Editing an antibody against an acyl carrier protein

The target is an acyl carrier protein from Fluviispira, or possibly one domain of it. The site spans helices and neighbouring loops, and the binder is an antibody Fv. Every structure and binding effect here is a computed prediction, and nothing has been measured.

Target sequence: MENNYLINTVLNIFEKDITTEIYEEEIEWDSLNTISIMVLLSENFCINEKPENLEMLKKFKDLFEYFNTIAIKSINKL

Starting design: VH: EVKLVESGGDLVKPGGSLKLSCAASGFKRKSPWMSWVRQTPDKRLEWVATISSRGGNKYYPDSVKGRFTISRDNAKNTLYLQIDSLKSEDTAIYFCARHGVTLSMAYWGQGTSVTVSS VL: DIVMTQSPATLSVTPGDRVSLSCRASQTIFRNLHWYQQKSHESPRLLIKFARTLESGIPSRFSGSGSGSDFTLSINSVEPEDVGVYYCQNDFSVPLTFGGGTKLEIK

Computed backbone of the complex, before any changes:
């Protein structure tokens, strides 16, 4: 099992498995998964992101990079 | 109302087998990652299996690997645990658990009791 | 395997007391820790997720703190209904492991 809590958390929200193809898979945003990502950002990172900004992320690799950037900022911001 | 209901627990002899089921109802998300956790008579909690949303990823601790098999049928909203080659140390209450947004175990069933005795 | 060590094993308190329950991981798990409450004859109930985030519907008297390897669950004014066993759980790596629990009881 890869030790990547954020990837697993995101894939659970989208009801996806970890596969080698996942990074290039396009995101099908809907109201439930958008709200779930917004809740994750607010509760764990204190970020109130707009749904429009999330829906601009086209592939799962883009969403993972978005979270990786935020996770790095959260660690460095003390 | 969301609900998880386990079934299939029984009294079995060492070396025996059981198949546990967990029926899910009322949830908005249909296919979250799910787990089985057991509680032994001393009240300790032990994670025993996790399955990903489509069943392609399955994880077990070494204590049950090779003997336990987690599976799911998403059309029936049902989670399974096949438990083979049962040992006395497998005696426990078996809970199914549904992961929330953060992979914490946000919803738990009431449990089903497995007793392994000669 | 990551060993989760909880202390004390039992905590006897008076209603209104402020209490703290300790959980230590055998290595850093960052904030990948969850807290559960189990009342007598019930299933575990998620209280705190990701070390510090209160689960929806959980009273605000509960809070979590810590990161790395040392974590604390706090109840700022214990109520009689808080009697039960509290477990911490590693979610950093497989195997997912639980602490041995802290039993909270009323004097």
């Amino acid at each position: 099992m890869e030790n990547n809590y954020l990837i697993n958390t995101v894939l659970n929200i989208f009801e996806k498995d970890i596969t080698t193809e996942i990074y290039e898979e396009e995101i099908e945003w809907d109201s439930l998964n958008t709200i779930s990502i917004m809740v994750l950002l607010s509760e764990n990172f204190c970020i109130n992101e707009k749904p429009e900004n999330l829906e601009m992320l086209k592939k799962f690799k883009d969403l993972f990079e978005y979270f990786n950037t935020i996770a790095i900022k959260s660690i460095n911001k003390l | 109302e969301v609900k998880l209901v386990e079934s299939g627990g029984d009294l079995v002899k060492p070396g025996g087998s059981l198949k546990l089921s967990c029926a899910a109802s009322g949830f908005k998300r249909k296919s979250p990652w799910m787990s089985w956790v057991r509680q032994t008579p001393d009240k300790r909690l032990e994670w025993v299996a996790t399955i990903s949303s489509r069943g392609g990823n399955k994880y077990y601790p070494d204590s049950v690997k090779g003997r336990f098999t987690i599976s799911r049928d998403n059309a029936k909203n049902t989670l399974y645990l096949q438990i083979d080659s049962l040992k006395s140390e497998d005696t426990a209450i078996y809970f199914c658990a549904r992961h929330g947004v953060t992979l914490s175990m946000a919803y738990w069933g009431q449990g089903t009791s497995v007793t392994v005795s000669s | 395997d990551i060993v989760m060590t909880q202390s004390p094993a039992t905590l006897s308190v008076t209603p209104g007391d402020r209490v703290s329950l300790s959980c230590r991981a055998s290595q850093t798990i960052f904030r990948n820790l969850h807290w559960y409450q189990q009342k007598s004859h019930e299933s575990p109930r998620l209280l705190i997720k990701f070390a510090r985030t209160l689960e929806s519907g959980i009273p605000s008297r509960f809070s979590g703190s810590g990161s790395g390897s040392d974590f604390t669950l706090s109840i700022n004014s214990v109520e009689p209904e808080d009697v039960g066993v509290y477990y911490c759980q590693n979610d950093f790596s497989v195997p997912l492991t639980f602490g041995g629990g802290t039993k909270l009881e009323i004097k």

H: and L: mark the binder's heavy and light chains, each numbered sequentially; unprefixed residues are the target's. Each round edits the best design so far, called the reference, and is judged against it.

Round 1. Q: H:Arg29, in CDR-H1, hydrogen-bonds to the side chain and backbone of Asn12. Would swapping the reference for the H:R29W variant improve predicted binding? A: No, a large setback, and the edit is dropped. The variant cannot be placed reliably on the target. A rigid indole probably cannot reproduce arginine's flexible reach and multiple hydrogen bonds.

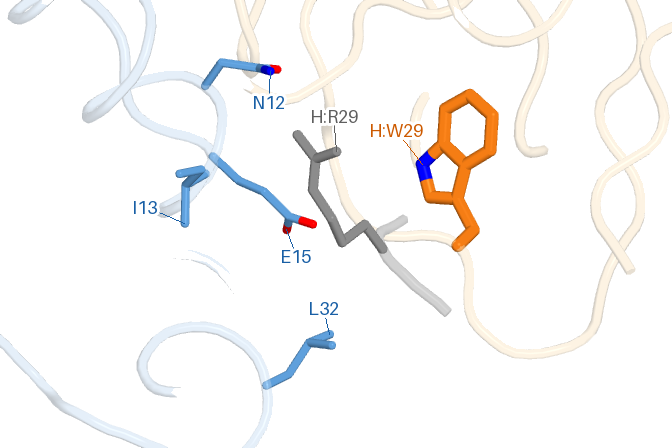
H:R29W laid onto the reference pose near Asn12, Ile13, Glu15 and Leu32, with the old side chain gray, the new orange and the target's residues blue. In every panel, a dashed line is a polar contact in that particular model; only those that persist from model to model count as bonds in the text.

Round 2. Q: L:Phe50, in CDR-L2, rests against Tyr5 and Asn44. Does L:F50L tend to improve or spoil modelled binding? A: It seems to do neither, so the reference stays. Leucine reaches both residues, suggesting that nonpolar bulk suffices in this pose, even without a ring.

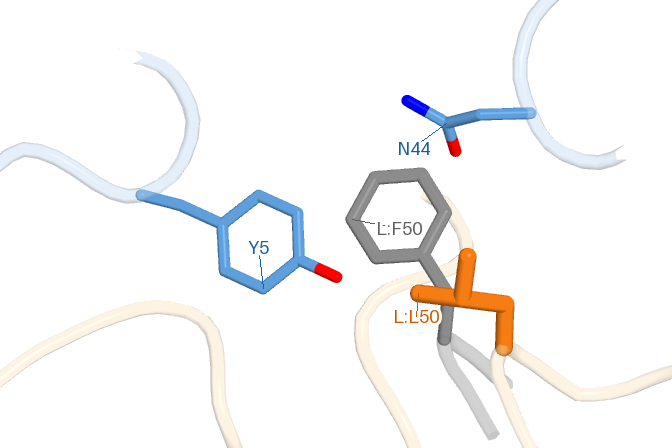
L:F50L beside Tyr5 and Asn44.

Round 3. Q: H:Asn57 touches Ile18 and hydrogen-bonds to its backbone, H:Val101 meets Ile13 and Ser36, and L:Asn32 meets Tyr5. Is predicted binding enhanced by H:N57S, H:V101A and L:N32S together? A: No, greatly diminished, and none is kept. No dependable pose emerges. Shortening three contacting side chains plausibly removes too much surface, though their shares cannot be separated.

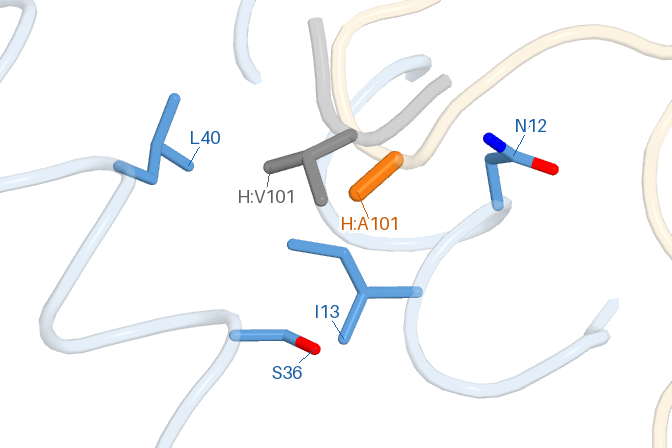
H:V101A near Asn12, Ile13, Ser36 and Leu40.

Round 4. Q: L:Phe50 still lies against Tyr5 and Asn44. Should L:F50S be considered a predicted gain-of-binding variant? A: No, it loses binding and is set aside. Its placement is uncertain. Since leucine is tolerated, serine is probably too small and polar to cover this patch.

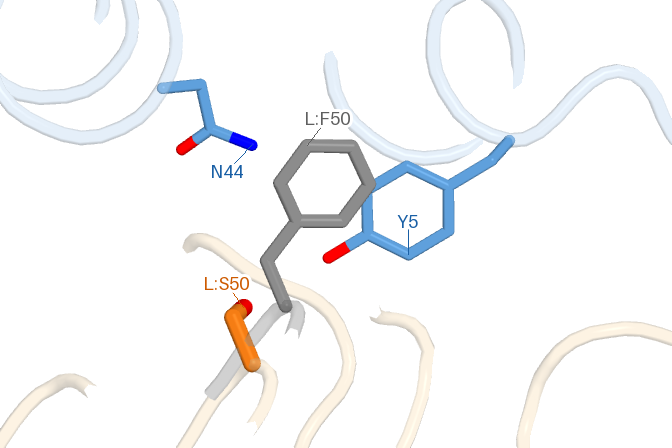
L:F50S beside Tyr5 and Asn44.

Round 5. Q: H:Gly56 makes a backbone hydrogen bond to Asp17, and H:Leu103, in CDR-H3, touches Asn8, Thr9 and Asn12. Is H:G56L with H:L103M expected to make the binder stickier? A: Yes, likely stickier, and this becomes the reference. H:Leu56 keeps the bond and also leans on Asp17, while the longer, flexible H:Met103 adds Tyr5 to the earlier contacts. Either may help by burying more surface.

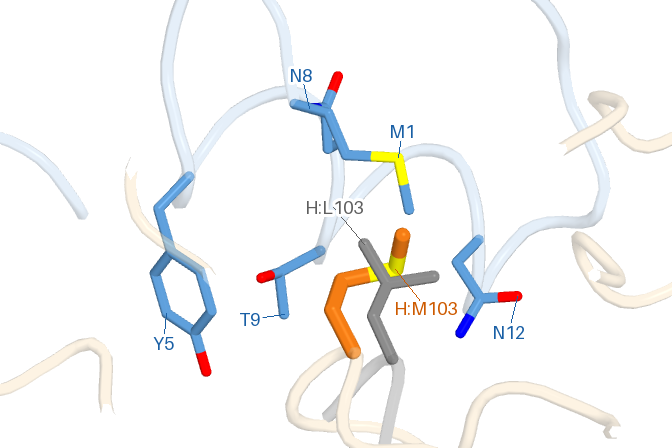
H:L103M among Met1, Tyr5, Asn8, Thr9 and Asn12.

Round 6. Q: L:Asn32, in CDR-L1, sits against Tyr5. Evaluate L:N32S alone: is the prediction a better binder, a worse one, or an equivalent? A: A worse binder, so asparagine stays. Serine makes no lasting contact, apparently falling short of the target. H:Met103 also loses Tyr5, and L:Thr53 loses its hydrogen bond to Asn44.

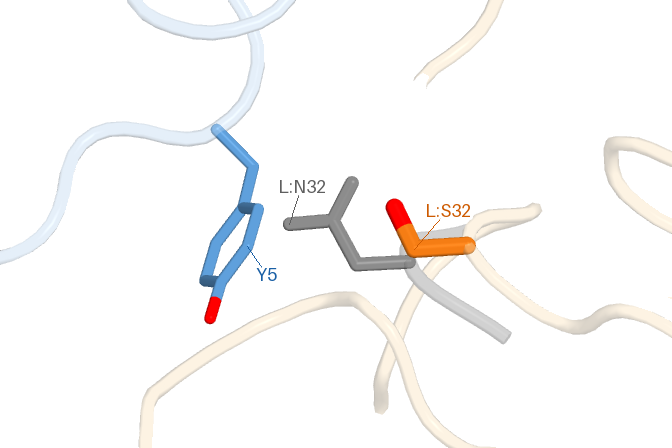
L:N32S beside Tyr5.

Round 7. Q: H:Pro32 only grazes Asn12 and Glu15, and H:Thr50 touches Met1. Would adopting H:P32R with H:T50I improve our modelled hit? A: No, a setback, and both are dropped. H:Arg32 bonds to the Asn12 backbone, but H:Arg29 loses both its bonds to Asn12, and H:Ile50 finds no stable partner. The arginines may compete, although the loss of Met1 could also matter.

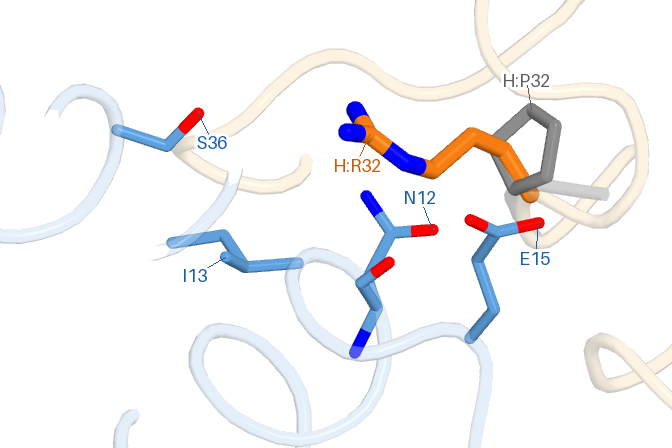
H:P32R near Asn12, Ile13, Glu15 and Ser36.

Round 8. Q: H:Ser31 touches Glu15 and hydrogen-bonds to it through the binder's backbone. Is H:S31H predicted to improve binding or spoil it? A: It tends to improve it, giving a new reference. Histidine keeps the backbone bond but loses the other contact and gains none, so the contacts do not explain the result.

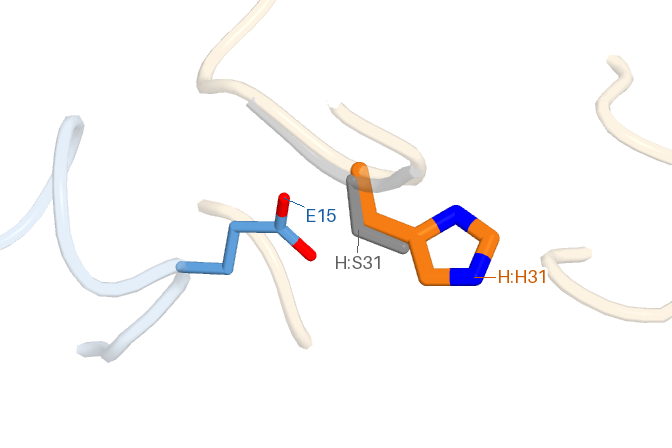
H:S31H beside Glu15.

Round 9. Q: H:Pro32 skims Asn12 and Glu15; H:Ser53 meets Glu15 and Lys16, with a backbone bond to Asp17; L:Phe30 touches Ile75. Is computed binding enhanced by H:P32L, H:S53P and L:F30I? A: Yes, enhanced, and all three join the reference. The pose shifts: H:Leu32 settles against Asn12, and L:Ile30 reaches Phe45, Ser74 and Ile75. H:Pro53, lacking an amide hydrogen, gives up the Asp17 bond but retains Glu15 and Lys16. Other hydrogen bonds are traded, with H:Tyr59 gaining one to Asn8 and H:Lys30 and H:His31 losing theirs to Glu15. A closer nonpolar fit may be responsible, but no single edit can be credited.

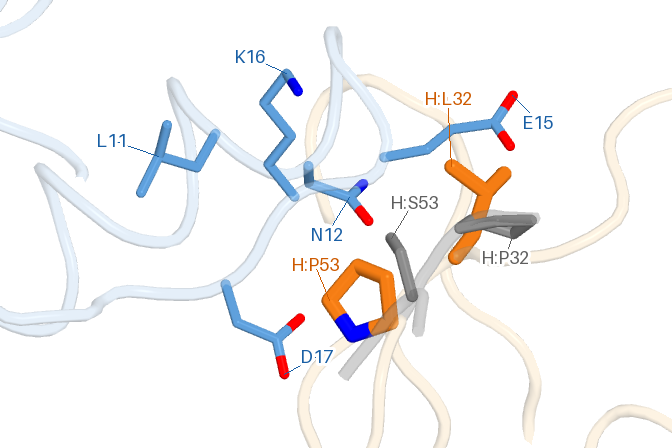
H:S53P and H:P32L near Asn12, Glu15, Lys16 and Asp17.

Round 10. Q: L:Phe92, in CDR-L3, lies against Ile75. Should L:F92A count as a gain-of-binding variant in the prediction? A: No, it loses binding heavily and is discarded. Alanine holds no consistent contact, L:Ile30 loses Phe45, and H:Tyr59 loses its Asn8 bond. The ring probably provides a hydrophobic anchor that steadies the wider interface.

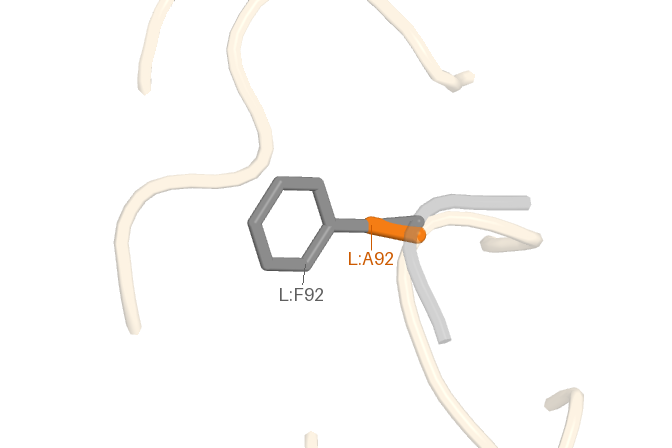
L:F92A with the old binder laid onto the new pose, where no target residue is close enough to draw.

Round 11. Q: H:His31 brushes Glu15, H:Pro53 meets Glu15 and Lys16, and H:Asn57 holds Ile18 by contact and a hydrogen bond. Are H:H31N, H:P53S and H:N57S together expected to make the binder stickier? A: No, likely far less sticky, and the reference stands. H:Asn31 and H:Ser53 restore backbone bonds to Glu15 and Asp17, respectively, but H:Ser57 scarcely reaches Asp17 or Ile18. Losing the grip on Ile18 is a plausible cause, though it is not isolated.

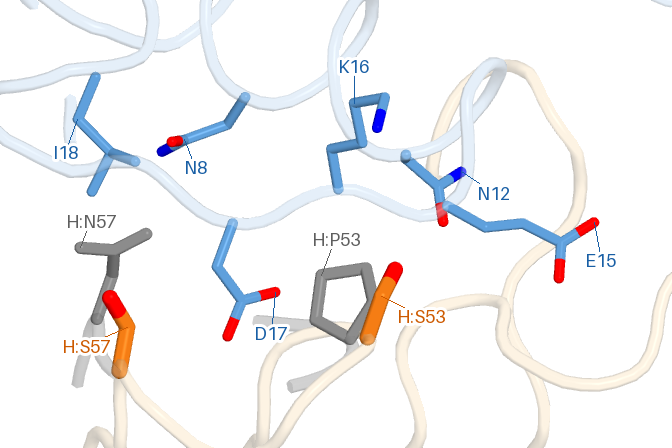
H:P53S and H:N57S near Glu15, Lys16, Asp17 and Ile18.

Round 12. Q: In CDR-H2, H:Gly55 makes a backbone bond to Asp17, and H:Asn57 bonds to the Ile18 backbone. Evaluate H:G55Y with H:N57K: better, worse or equivalent in predicted binding? A: A much worse binder, and neither edit is kept. The pose moves, both new residues bond to Glu15, and H:Lys57 forms a salt bridge with Asp17. The original bonds vanish, and H:Leu32 leaves Asn12. The larger side chains seem to push the loop out of register, which the charge pair cannot repay.

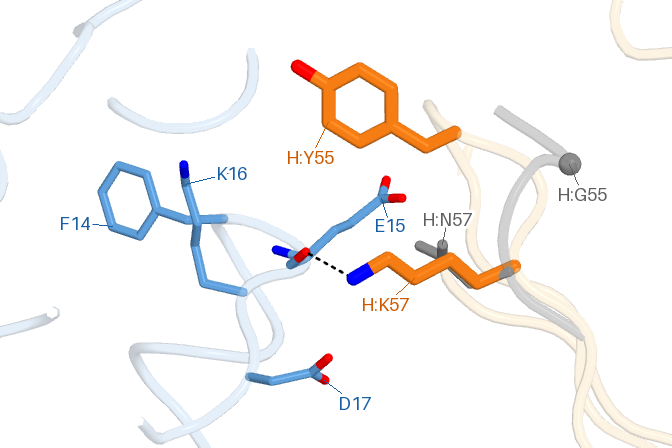
H:N57K and H:G55Y near Phe14, Glu15, Lys16 and Asp17, with the old binder laid onto the new pose.

Round 13. Q: H:Leu32 nestles against Asn12. Would replacing the reference with the H:L32N variant improve predicted binding? A: No, a large setback, so leucine remains. The complex has no trustworthy pose. The two side chains are similar in size, so this spot probably prefers a nonpolar one, despite facing a polar target residue.

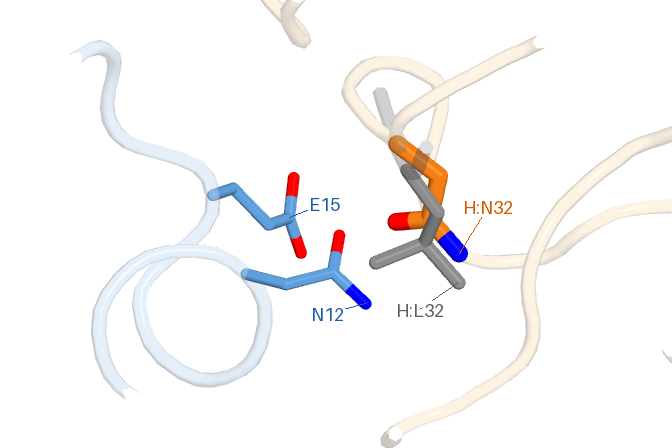
H:L32N beside Asn12 and Glu15.

Round 14. Q: H:Arg54 hydrogen-bonds to the Glu15 backbone and, through its own backbone, to Asp17; L:Asp91 touches and hydrogen-bonds to Tyr5. Does H:R54N with L:D91I tend to improve or spoil modelled binding? A: It tends to spoil it badly, and both are rejected. The binder's position is unresolved. Asparagine removes positive charge near an acidic loop, and isoleucine's side chain cannot hydrogen-bond to tyrosine; either could be costly.

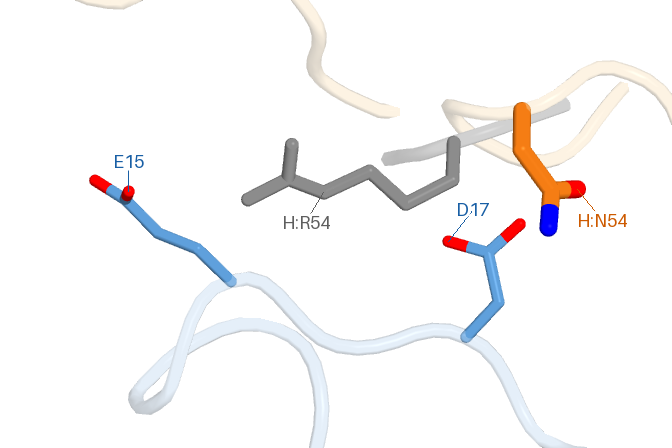
H:R54N beside Glu15 and Asp17.

Round 15. Q: H:Leu56 touches and bonds to Asp17, H:Asn57 does likewise with Ile18, and L:Leu96 meets Tyr5. Is predicted binding enhanced by H:L56F, H:N57G and L:L96A? A: No, sharply diminished, and the reference is unchanged. No convincing pose appears. Crowding at Asp17, or lost cover over Ile18 or Tyr5, might each contribute.

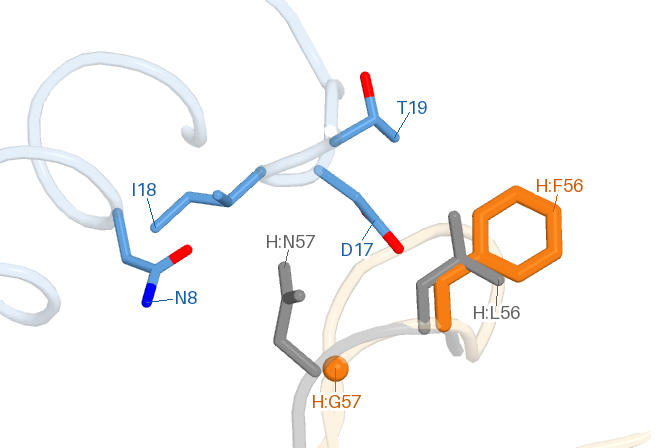
H:N57G and H:L56F laid onto the reference pose near Asn8, Asp17, Ile18 and Thr19.

Round 16. Q: L:Arg31 touches Cys46, and L:Phe50 now spans Leu40, Glu43 and Asn44. Should L:R31G with L:F50L be considered a predicted gain-of-binding variant? A: No, it loses a great deal and is dropped. L:Gly31 has no sustained contact, L:Leu50 retains only Asn44, and H:Asn57 releases Ile18. Leucine is neutral in round 2, so the cost may come from the glycine, from the ring mattering more in the shifted pose, or both.

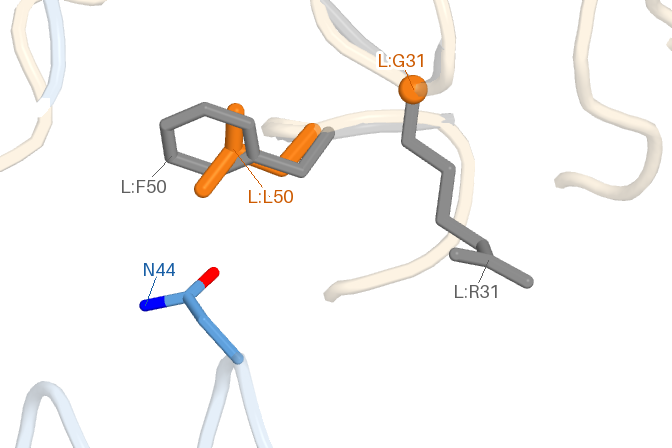
L:F50L and L:R31G near Asn44, with the old binder laid onto the new pose.

The overall best is the round 9 design, carrying H:S31H, H:P32L, H:S53P, H:G56L, H:L103M and L:F30I. It is predicted to bind far better than the start, with a confidently modelled interface.

Final design: VH: EVKLVESGGDLVKPGGSLKLSCAASGFKRKHLWMSWVRQTPDKRLEWVATISPRGLNKYYPDSVKGRFTISRDNAKNTLYLQIDSLKSEDTAIYFCARHGVTMSMAYWGQGTSVTVSS VL: DIVMTQSPATLSVTPGDRVSLSCRASQTIIRNLHWYQQKSHESPRLLIKFARTLESGIPSRFSGSGSGSDFTLSINSVEPEDVGVYYCQNDFSVPLTFGGGTKLEIK

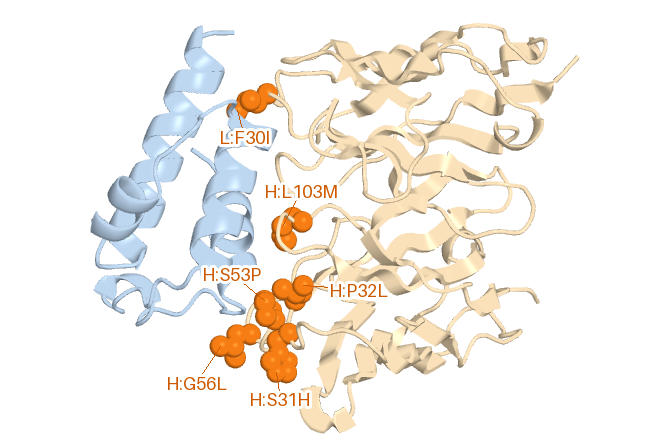
The whole final complex, with the target pale blue, the binder pale orange and side chains that differ from the start as orange spheres.

What does this target want from a binder? Around Asn12, the predictions favor nonpolar side chains, H:Leu32 and H:Met103, alongside backbone hydrogen bonds from H:Trp33, H:Gly100 and H:Val101. At the loop from Glu15 to Ile18, they favor the long, positive H:Arg29 and H:Arg54 and a CDR-H2 that presents its backbone to Asp17. They also favor H:Asn57 bonding to Ile18: every variant replacing it fares far worse, though always with other edits.

On the light chain, the predictions favor hydrophobic bulk from L:Ile30 and L:Phe92 against Ile75, and from L:Phe50 near Leu40 and Asn44. Polar partners complete the modelled fit, with L:Asn32 bonding to Asn44 and L:Asp91 to Tyr5. They disfavor trimming L:Asn32, L:Phe50 or L:Phe92 to a small residue, putting tryptophan at H:29 or asparagine at H:32, and buying a new hydrogen bond or salt bridge at the expense of the existing fit.